A binder for this site on a CopC domain-containing protein from Sphingomonadaceae faced a mixed surface. Its strands presented aromatic rings and a methionine among small and polar side chains, while the bordering loops carried prolines and charges. The problem was to cover the nonpolar parts without stripping polar groups of water and leaving them unpartnered. All structures and binding outcomes here were computed predictions, not measurements.

The target sequence was: MPAATELTYSFPGAGTIEREPVPFVQLGFGGAVDMVTVSIIEPDNTQTELYNAATDLVPMKTNAMFAITLPTSLDAPGNYRISYTITVPGKGTTAETKSGAFSFTIDLPRQPAADTPEQGKTSKAD

The starting binder, a nanobody, was: EVQLVESGGGLVQAGGSLRLSCVASGIISSGTLLAWYRQPPGNERDWVATIYRSYTVYADSVKGRFTVSRDNAKNTLYLQMNSLEPEDTATYYCWDNKYNIWGQGTLVTVSS

Predicted starting complex, target first:
Amino acid sequence: MPAATELTYSFPGAGTIEREPVPFVQLGFGGAVDMVTVSIIEPDNTQTELYNAATDLVPMKTNAMFAITLPTSLDAPGNYRISYTITVPGKGTTAETKSGAFSFTIDLPRQPAADTPEQGKTSKAD
Amino acid sequence: EVQLVESGGGLVQAGGSLRLSCVASGIISSGTLLAWYRQPPGNERDWVATIYRSYTVYADSVKGRFTVSRDNAKNTLYLQMNSLEPEDTATYYCWDNKYNIWGQGTLVTVSS
């Protein structure tokens, strides 16, 4: 039986290869927890905070599943890592803080620097 | 400001099918992340399926049997449930991620 704080499901799935842009992330746990932070590390090692309970105007409520929509879908190729911190809602026990992470890969063509055929090696006019 | 009303629940024999609807009183768009949950009698609510734009994801227990969809022109979320099992017996709720609001639920009972 998974503990309440165990990540039991994610989207993208842990270790999966996504072949379409990713427009949201989803985390599912063994039981109801309080989400504290969610961050993403992109292939270029840029780290962005997607959620922080201390700073969000409307913090996420206790739940076993959480979803975060992304203003711009992820489409840069490479490895991504989602990191999170949660706490267990008190039931007369010590609140437990736990951190975890999962990773996925996006396998899509790079957008820029097109391979322009013959003609002109000068900038982009071609 | 958004209210959600589920319908379509009822009694069905194992192996049967049902289609649930969730009508929103406000406008929903492709940018609205919506989900179905269910609460078996005496248990916690369990996640069932999520839809956002054209993307759908499902809990392992329902993959291949349930299909979530929506009609934004009618402000309606659907859950098509096939090959129903007694373990699918629950009150089914729709949920709007943005406002963290729930419908009142619709009861599905699957008899053997």

Numbering runs sequentially along each chain, not by an antibody scheme. Initially, the binder's CDR1 and CDR2 lay over the target's Phe24 and its neighbours, framework residues covered the target's Met65, and CDR3 reached its Ala67 and Lys61. Each candidate was made from, and compared with, the best design so far, called the incumbent.

The first candidate was L33N/N100V. The binder's Leu33, in CDR1, had rested against the target's Phe24, Ala67 and Thr69, and its Asn100, in CDR3, against the target's Lys61. Introducing the pair was predicted to lower binding sharply. No reliable pose emerged. An amide may have suited Leu33's largely nonpolar surroundings poorly, though Val100 could also have been responsible.

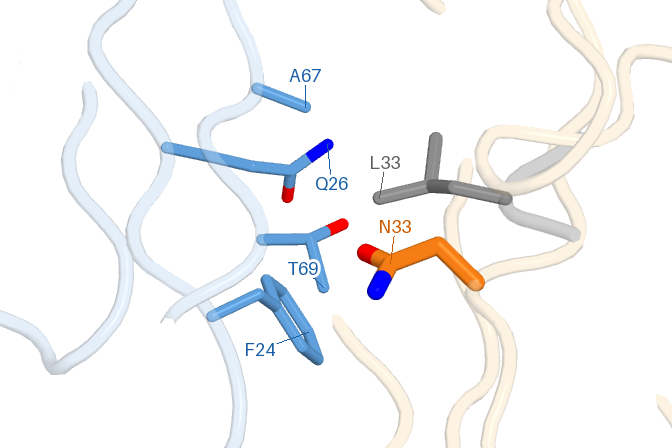
L33N is shown with the old side chain gray, the new one orange, and target residues Phe24, Gln26, Ala67 and Thr69 blue. Each close-up shows one of several predicted models, with close polar atoms joined by dashes; the text counts only contacts that most of the models share.

Next came V57I/Y99R. The binder's Val57, in CDR2, had touched the target's Phe11 and Phe24, while Tyr99 in CDR3 had no consistent partner. Compared with the incumbent, this candidate showed a gain in predicted affinity and replaced it. Ile57 kept both phenylalanines, the binder's Tyr55 now met them too, and Arg99 remained unengaged. Isoleucine's extra carbon plausibly filled out this aromatic patch, although the mutations were not tested separately.

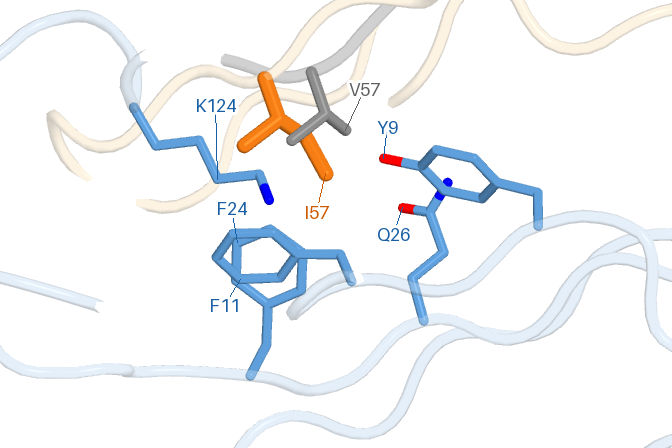
V57I is shown with target residues Tyr9, Phe11, Phe24 and Gln26.

In Y52L/K98A, the binder's Tyr52 in CDR2 had lain against the target's Pro23, Phe24 and Thr69, and Lys98 in CDR3 had only grazed the target's Val58. The result was a large improvement in modelled binding, and both mutations were carried forward. Leu52 and Ala98 kept their predecessors' partners. Elsewhere, the binder's Ile57 reached the target's Gln26, and its Asn100 formed hydrogen bonds with the target's Pro59 backbone and, through its own backbone, with Lys61. Smaller side chains may have let the binder settle more closely.

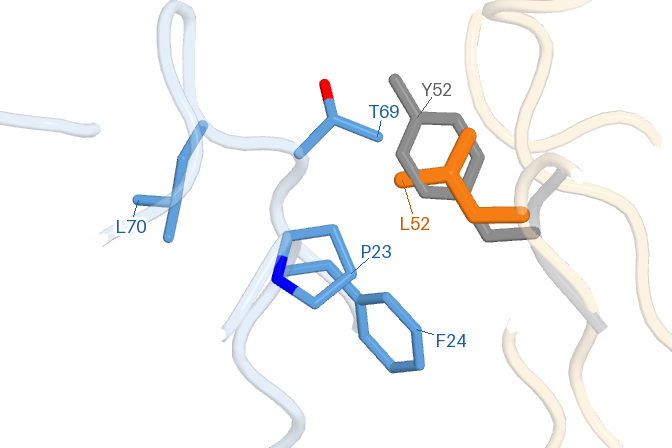
Y52L is shown with target residues Pro23, Phe24, Thr69 and Leu70.

Y55F/N97G altered the binder's Tyr55, which had touched the target's Phe11, Glu20, Pro23 and Phe24, and Asn97 in CDR3, which had contacted the target's Ala67 and hydrogen-bonded to its backbone. Under these mutations, predicted affinity moved steeply downward. Phe55 retained only Pro23, and Gly97 had no lasting contact. The binder's Trp95 picked up Ala67, but its Asn100 lost hold of the target's Pro59 and Lys61. Removing the amide probably unmoored CDR3, and losing the tyrosine hydroxyl may have added to the cost.

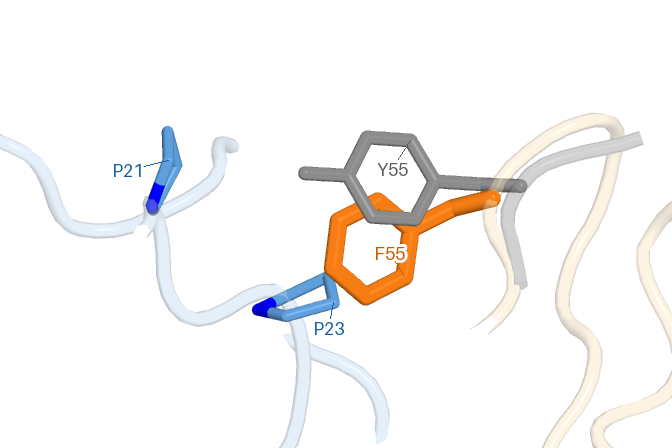
Y55F is shown with target residues Pro21 and Pro23, with the old binder laid onto the new pose.

L52I/I57M changed the binder's Leu52, which had met the target's Pro23, Phe24 and Thr69, and Ile57, which had met its Phe11, Phe24 and Gln26. The pair was a heavy loss for computed binding. The binder could not be placed with confidence. Both replacements were hydrophobic, so shape was the likelier issue: isoleucine branches closer to the backbone than leucine, and methionine is longer and more flexible than isoleucine.

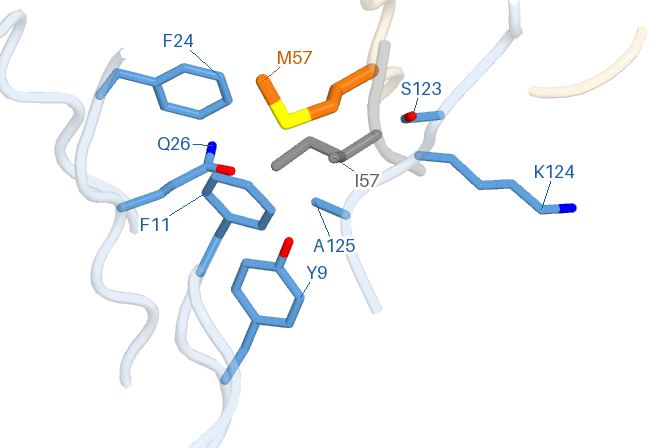
I57M is shown with target residues including Tyr9, Phe11, Phe24 and Gln26.

L52I/N97H repeated the mutation at the binder's Leu52, beside the target's Pro23, and replaced Asn97, its link to the target's Ala67 backbone. According to the prediction, this variant bound far worse than the incumbent. Again no dependable pose resulted. Isoleucine's branching might have been at fault, or histidine's ring might have been unable to stand in for the amide.

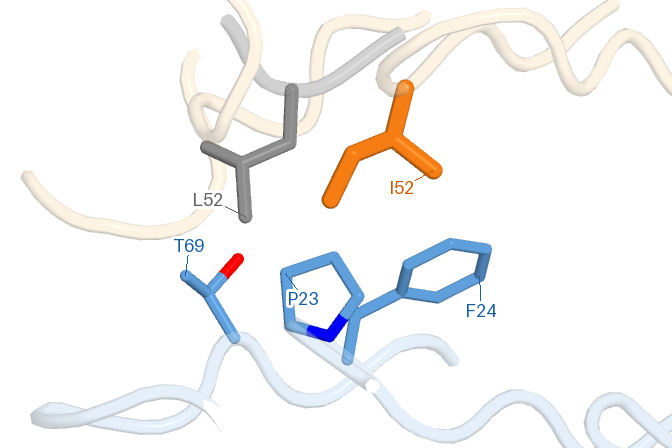
L52I is shown with target residues Pro23, Phe24 and Thr69.

L52Y/I57V restored the starting residues in place of the binder's Leu52 and Ile57, both of which had bordered the target's Phe24. Reintroducing them was predicted to weaken binding greatly. Tyr52 kept leucine's partners, but Val57 fell short of the target's Gln26, and the binder's Asn100 lost its hydrogen bonds to the target's Pro59 and Lys61. Since Ala98 and Arg99 were still present, the earlier gains apparently depended on at least one of the CDR2 mutations.

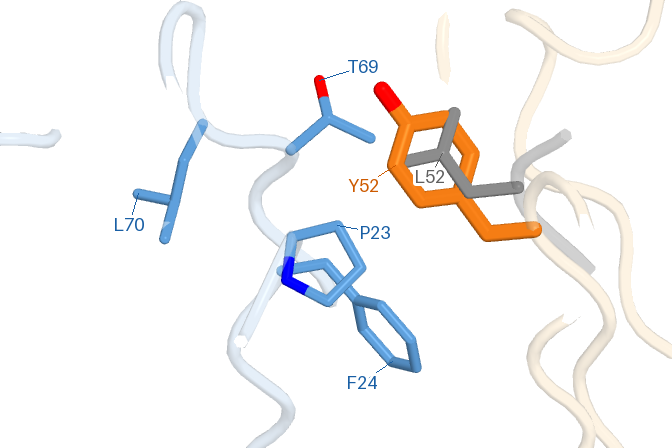
L52Y is shown with target residues Pro23, Phe24, Thr69 and Leu70.

Y55W/I57V changed the binder's Tyr55 and Ile57, which had shared the target's Phe11 and Phe24. Relative to the incumbent, this candidate showed a plain loss of predicted affinity. Trp55 touched the target's Phe11, Glu20 and Pro23 but not Phe24, and Val57 again missed Gln26. Thinner coverage of this patch could explain the decline, which was milder than when Val57 accompanied Tyr52.

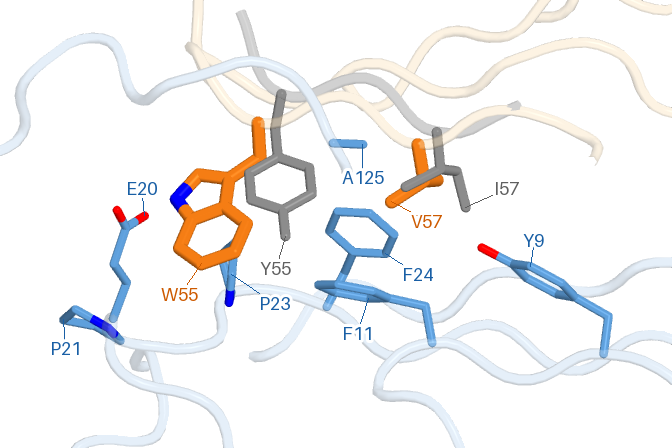
Y55W/I57V is shown with target residues including Phe11, Glu20, Pro23 and Phe24.

L33Q/I57F replaced the binder's Leu33, which had covered the target's Phe24, Ala67 and Thr69, and Ile57, on the target's Phe11, Phe24 and Gln26. What followed was a severe decline in modelled binding. No convincing arrangement was found. Glutamine may have been too polar for the first position, or phenylalanine too bulky for the second.

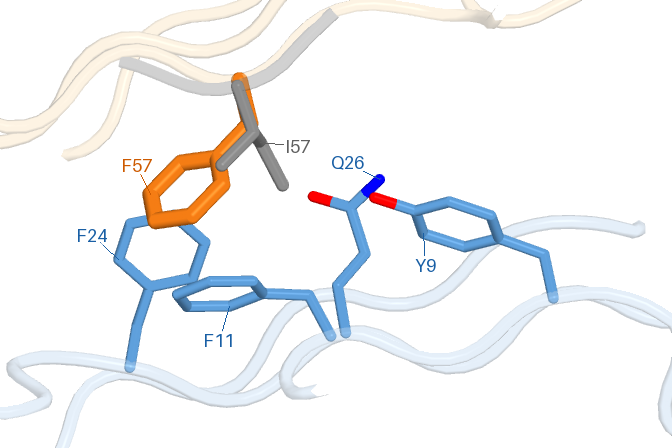
I57F is shown with target residues Tyr9, Phe11, Phe24 and Gln26, with the variant laid onto the earlier design's pose.

N97S/A98D altered adjacent binder residues: Asn97 had bonded to the target's Ala67 backbone, and Ala98 had brushed its Val58. With these mutations, computed affinity dropped a long way. Neither new residue held a contact. The binder's Trp95 gained the target's Phe66, but its Trp47 left Met65, Ile57 left Gln26, and Asn100 lost the bond to Pro59. Serine was probably too short to replace the amide, and aspartate's charge may also have disturbed the loop.

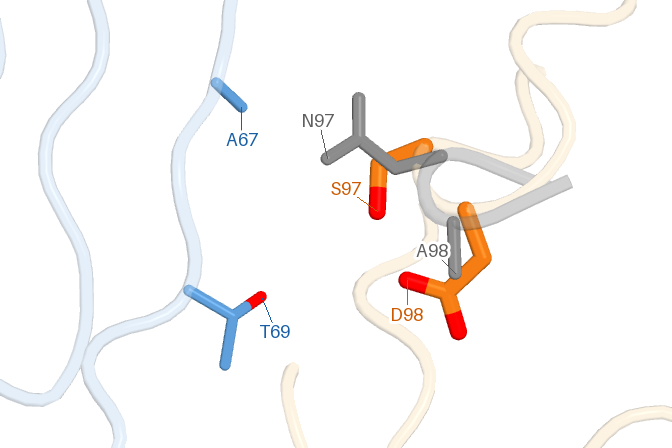
N97S/A98D is shown with target residues Ala67 and Thr69.

In I57M/R99S, the binder's Ile57 had sat against the target's Phe11, Phe24 and Gln26, whereas Arg99 had only skimmed the target's Val58. This combination was a major loss for predicted binding. It yielded no trustworthy pose. Because Arg99 was peripheral and Met57 had featured in an earlier collapse, methionine was the stronger suspect.

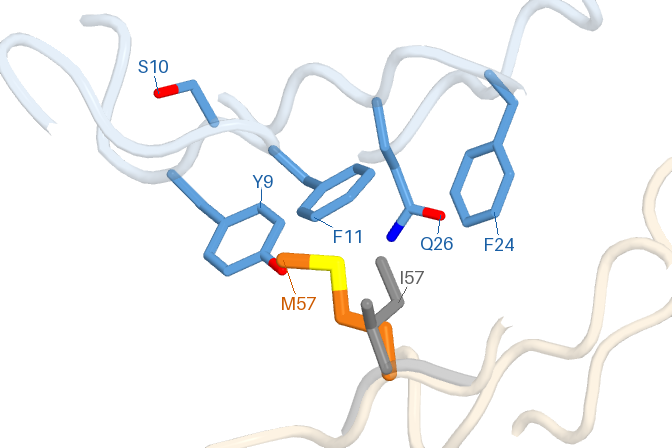
I57M is shown with target residues including Phe11, Phe24 and Gln26, with the variant laid onto the earlier design's pose.

T50N/L52F changed the binder's Thr50 in CDR2, which had touched the target's Phe24 and hydrogen-bonded to Gln26, and Leu52, on the target's Pro23, Phe24 and Thr69. By the prediction, this variant bound much more weakly than the incumbent. Asn50 kept the hydrogen bond but lost Phe24, while Phe52 kept leucine's partners. As with Tyr52, the binder's Ile57 no longer reached Gln26, and its Asn100 lost the bonds to the target's Pro59 and Lys61. That repetition suggested that a ring at position 52 shifted the binder's seating.

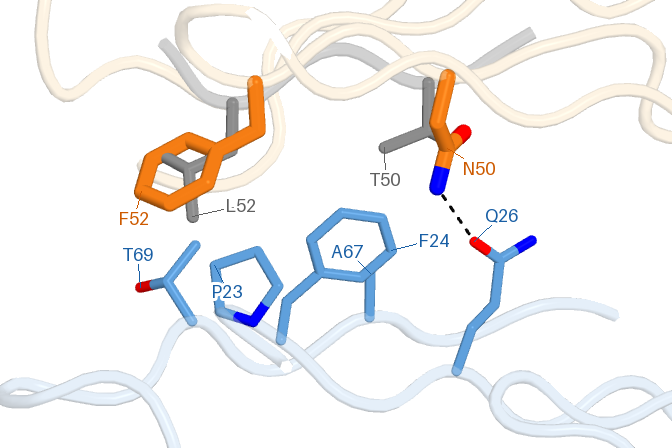
T50N/L52F is shown with target residues Pro23, Phe24, Gln26, Ala67 and Thr69.

L33F/R99H replaced the binder's Leu33, against the target's Phe24, Ala67 and Thr69, and Arg99, at the fringe of the target's Val58. Introducing these mutations was expected to reduce binding drastically. The pose was too uncertain to read. Phenylalanine preserved nonpolar character, so if position 33 was responsible, it demanded the right size as well.

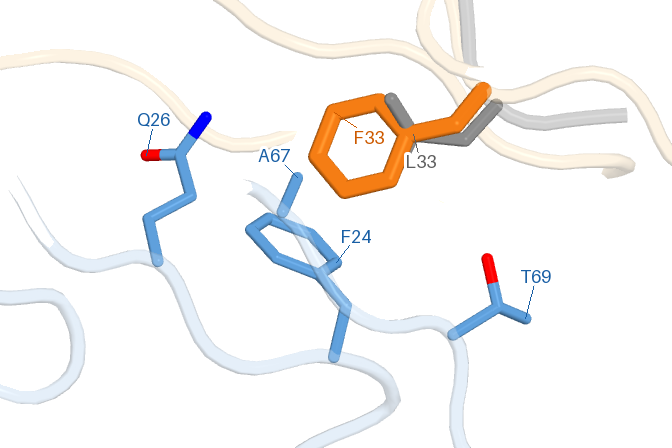
L33F is shown with target residues Phe24, Gln26, Ala67 and Thr69.

In S30E/N100Q, the binder's Ser30 in CDR1 had no regular partner. Its Asn100 had touched the target's Val58 and Lys61, bonding to the Val58 and Pro59 backbones and, through its own backbone, to Lys61. Against the incumbent, the candidate showed a gain in predicted affinity and took its place. Glu30 stayed unengaged. Gln100 kept the Val58 and Lys61 contacts and the bond from its own backbone, added the target's Met60, and moved its side-chain bonding to the Lys61 backbone. The longer amide plausibly fitted this loop better, though a contribution from Glu30 could not be excluded.

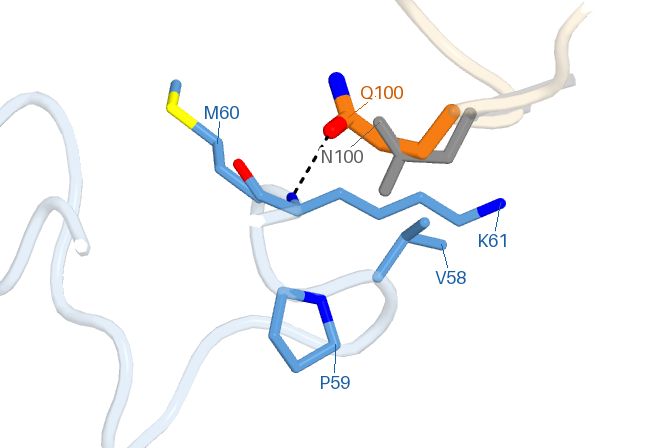
N100Q is shown with target residues Val58, Pro59, Met60 and Lys61.

T50Y/Y55L changed the binder's Thr50, which had met the target's Phe24 and bonded to Gln26, and Tyr55, which had covered the target's Phe11, Pro23 and Phe24. The outcome was a steep decline in computed binding. Tyr50 spread across the target's Phe24, Gln26, Met65 and Ala67 without the hydrogen bond, and Leu55 lost Phe11. The binder's Trp95 gained the target's Lys61, while its Ile57 lost Gln26. The added contacts apparently did not compensate for those given up.

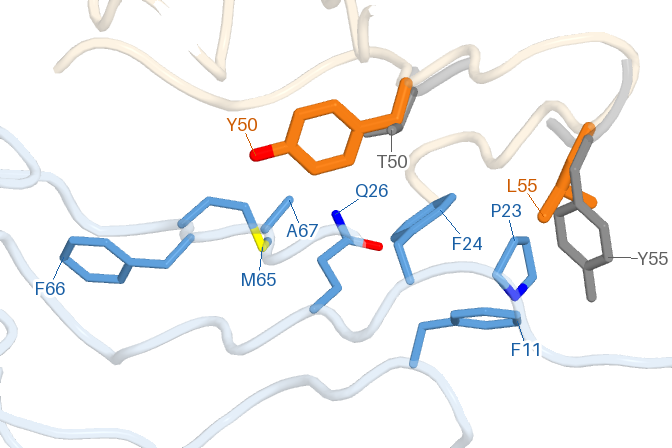
T50Y/Y55L is shown with target residues including Phe11, Phe24, Gln26 and Met65.

L33D/L52F replaced the binder's Leu33, on the target's Phe24, Ala67 and Thr69, and Leu52, by then on its Pro23 and Phe24. Under this pair, predicted affinity fell sharply. No credible pose remained. Burying a carboxylate beside Phe24 would probably have been costly, and Phe52 had already appeared in a poor candidate.

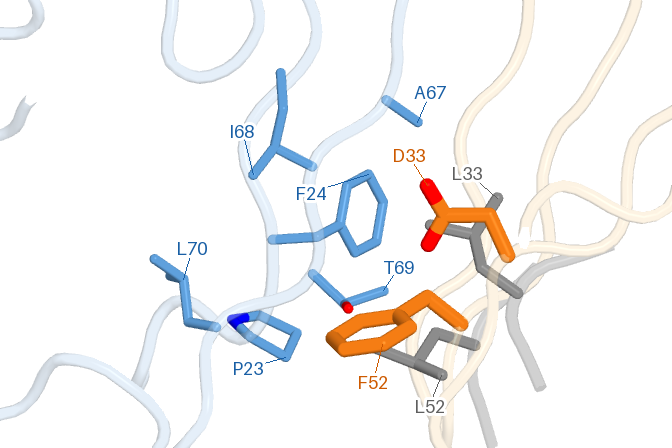
L33D/L52F is shown with target residues including Pro23, Phe24, Ala67 and Thr69, with the variant laid onto the earlier design's pose.

The best design overall carried S30E/Y52L/V57I/K98A/Y99R/N100Q. It had a confidently modelled interface and was predicted to bind far better than the start.

Its sequence was: EVQLVESGGGLVQAGGSLRLSCVASGIISEGTLLAWYRQPPGNERDWVATILRSYTIYADSVKGRFTVSRDNAKNTLYLQMNSLEPEDTATYYCWDNARQIWGQGTLVTVSS

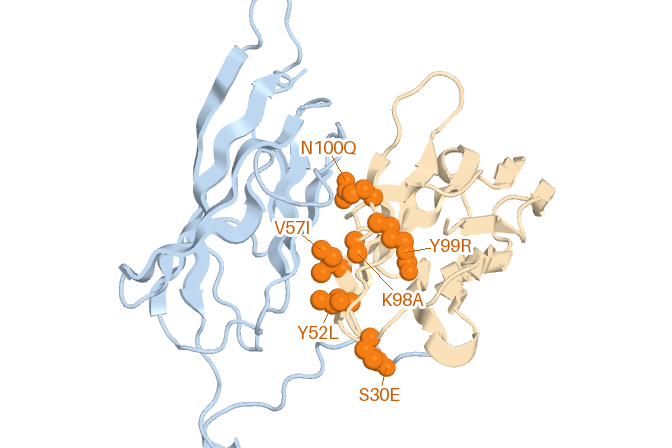
The whole final complex is shown with the target pale blue, the binder pale orange, and side chains that differ from the start as orange spheres.

The predictions favored close, moderately sized packing around the target's Phe24: leucine at binder positions 33 and 52, isoleucine at 57, and tyrosine at 55, the last two also covering the target's Phe11. The binder's Thr50 combined contact with Phe24 and a hydrogen bond to the target's Gln26. Framework residues Tyr37 and Trp47, never varied, covered the target's Met65, with Tyr37 also bonding to its Asn63. In CDR3, the predictions favored amides able to reach the target's backbone: Asn97 at Ala67 and Gln100 at Lys61. Binder positions 30, 98 and 99 made little direct contact.

Mutations always came in pairs, so individual blame remained an inference. With that caution, the predictions favored avoiding polar, charged or aromatic residues at binder position 33, rings or isoleucine at 52, and valine, methionine or phenylalanine at 57. They also favored leaving the binder's Thr50, Tyr55 and Asn97 unchanged.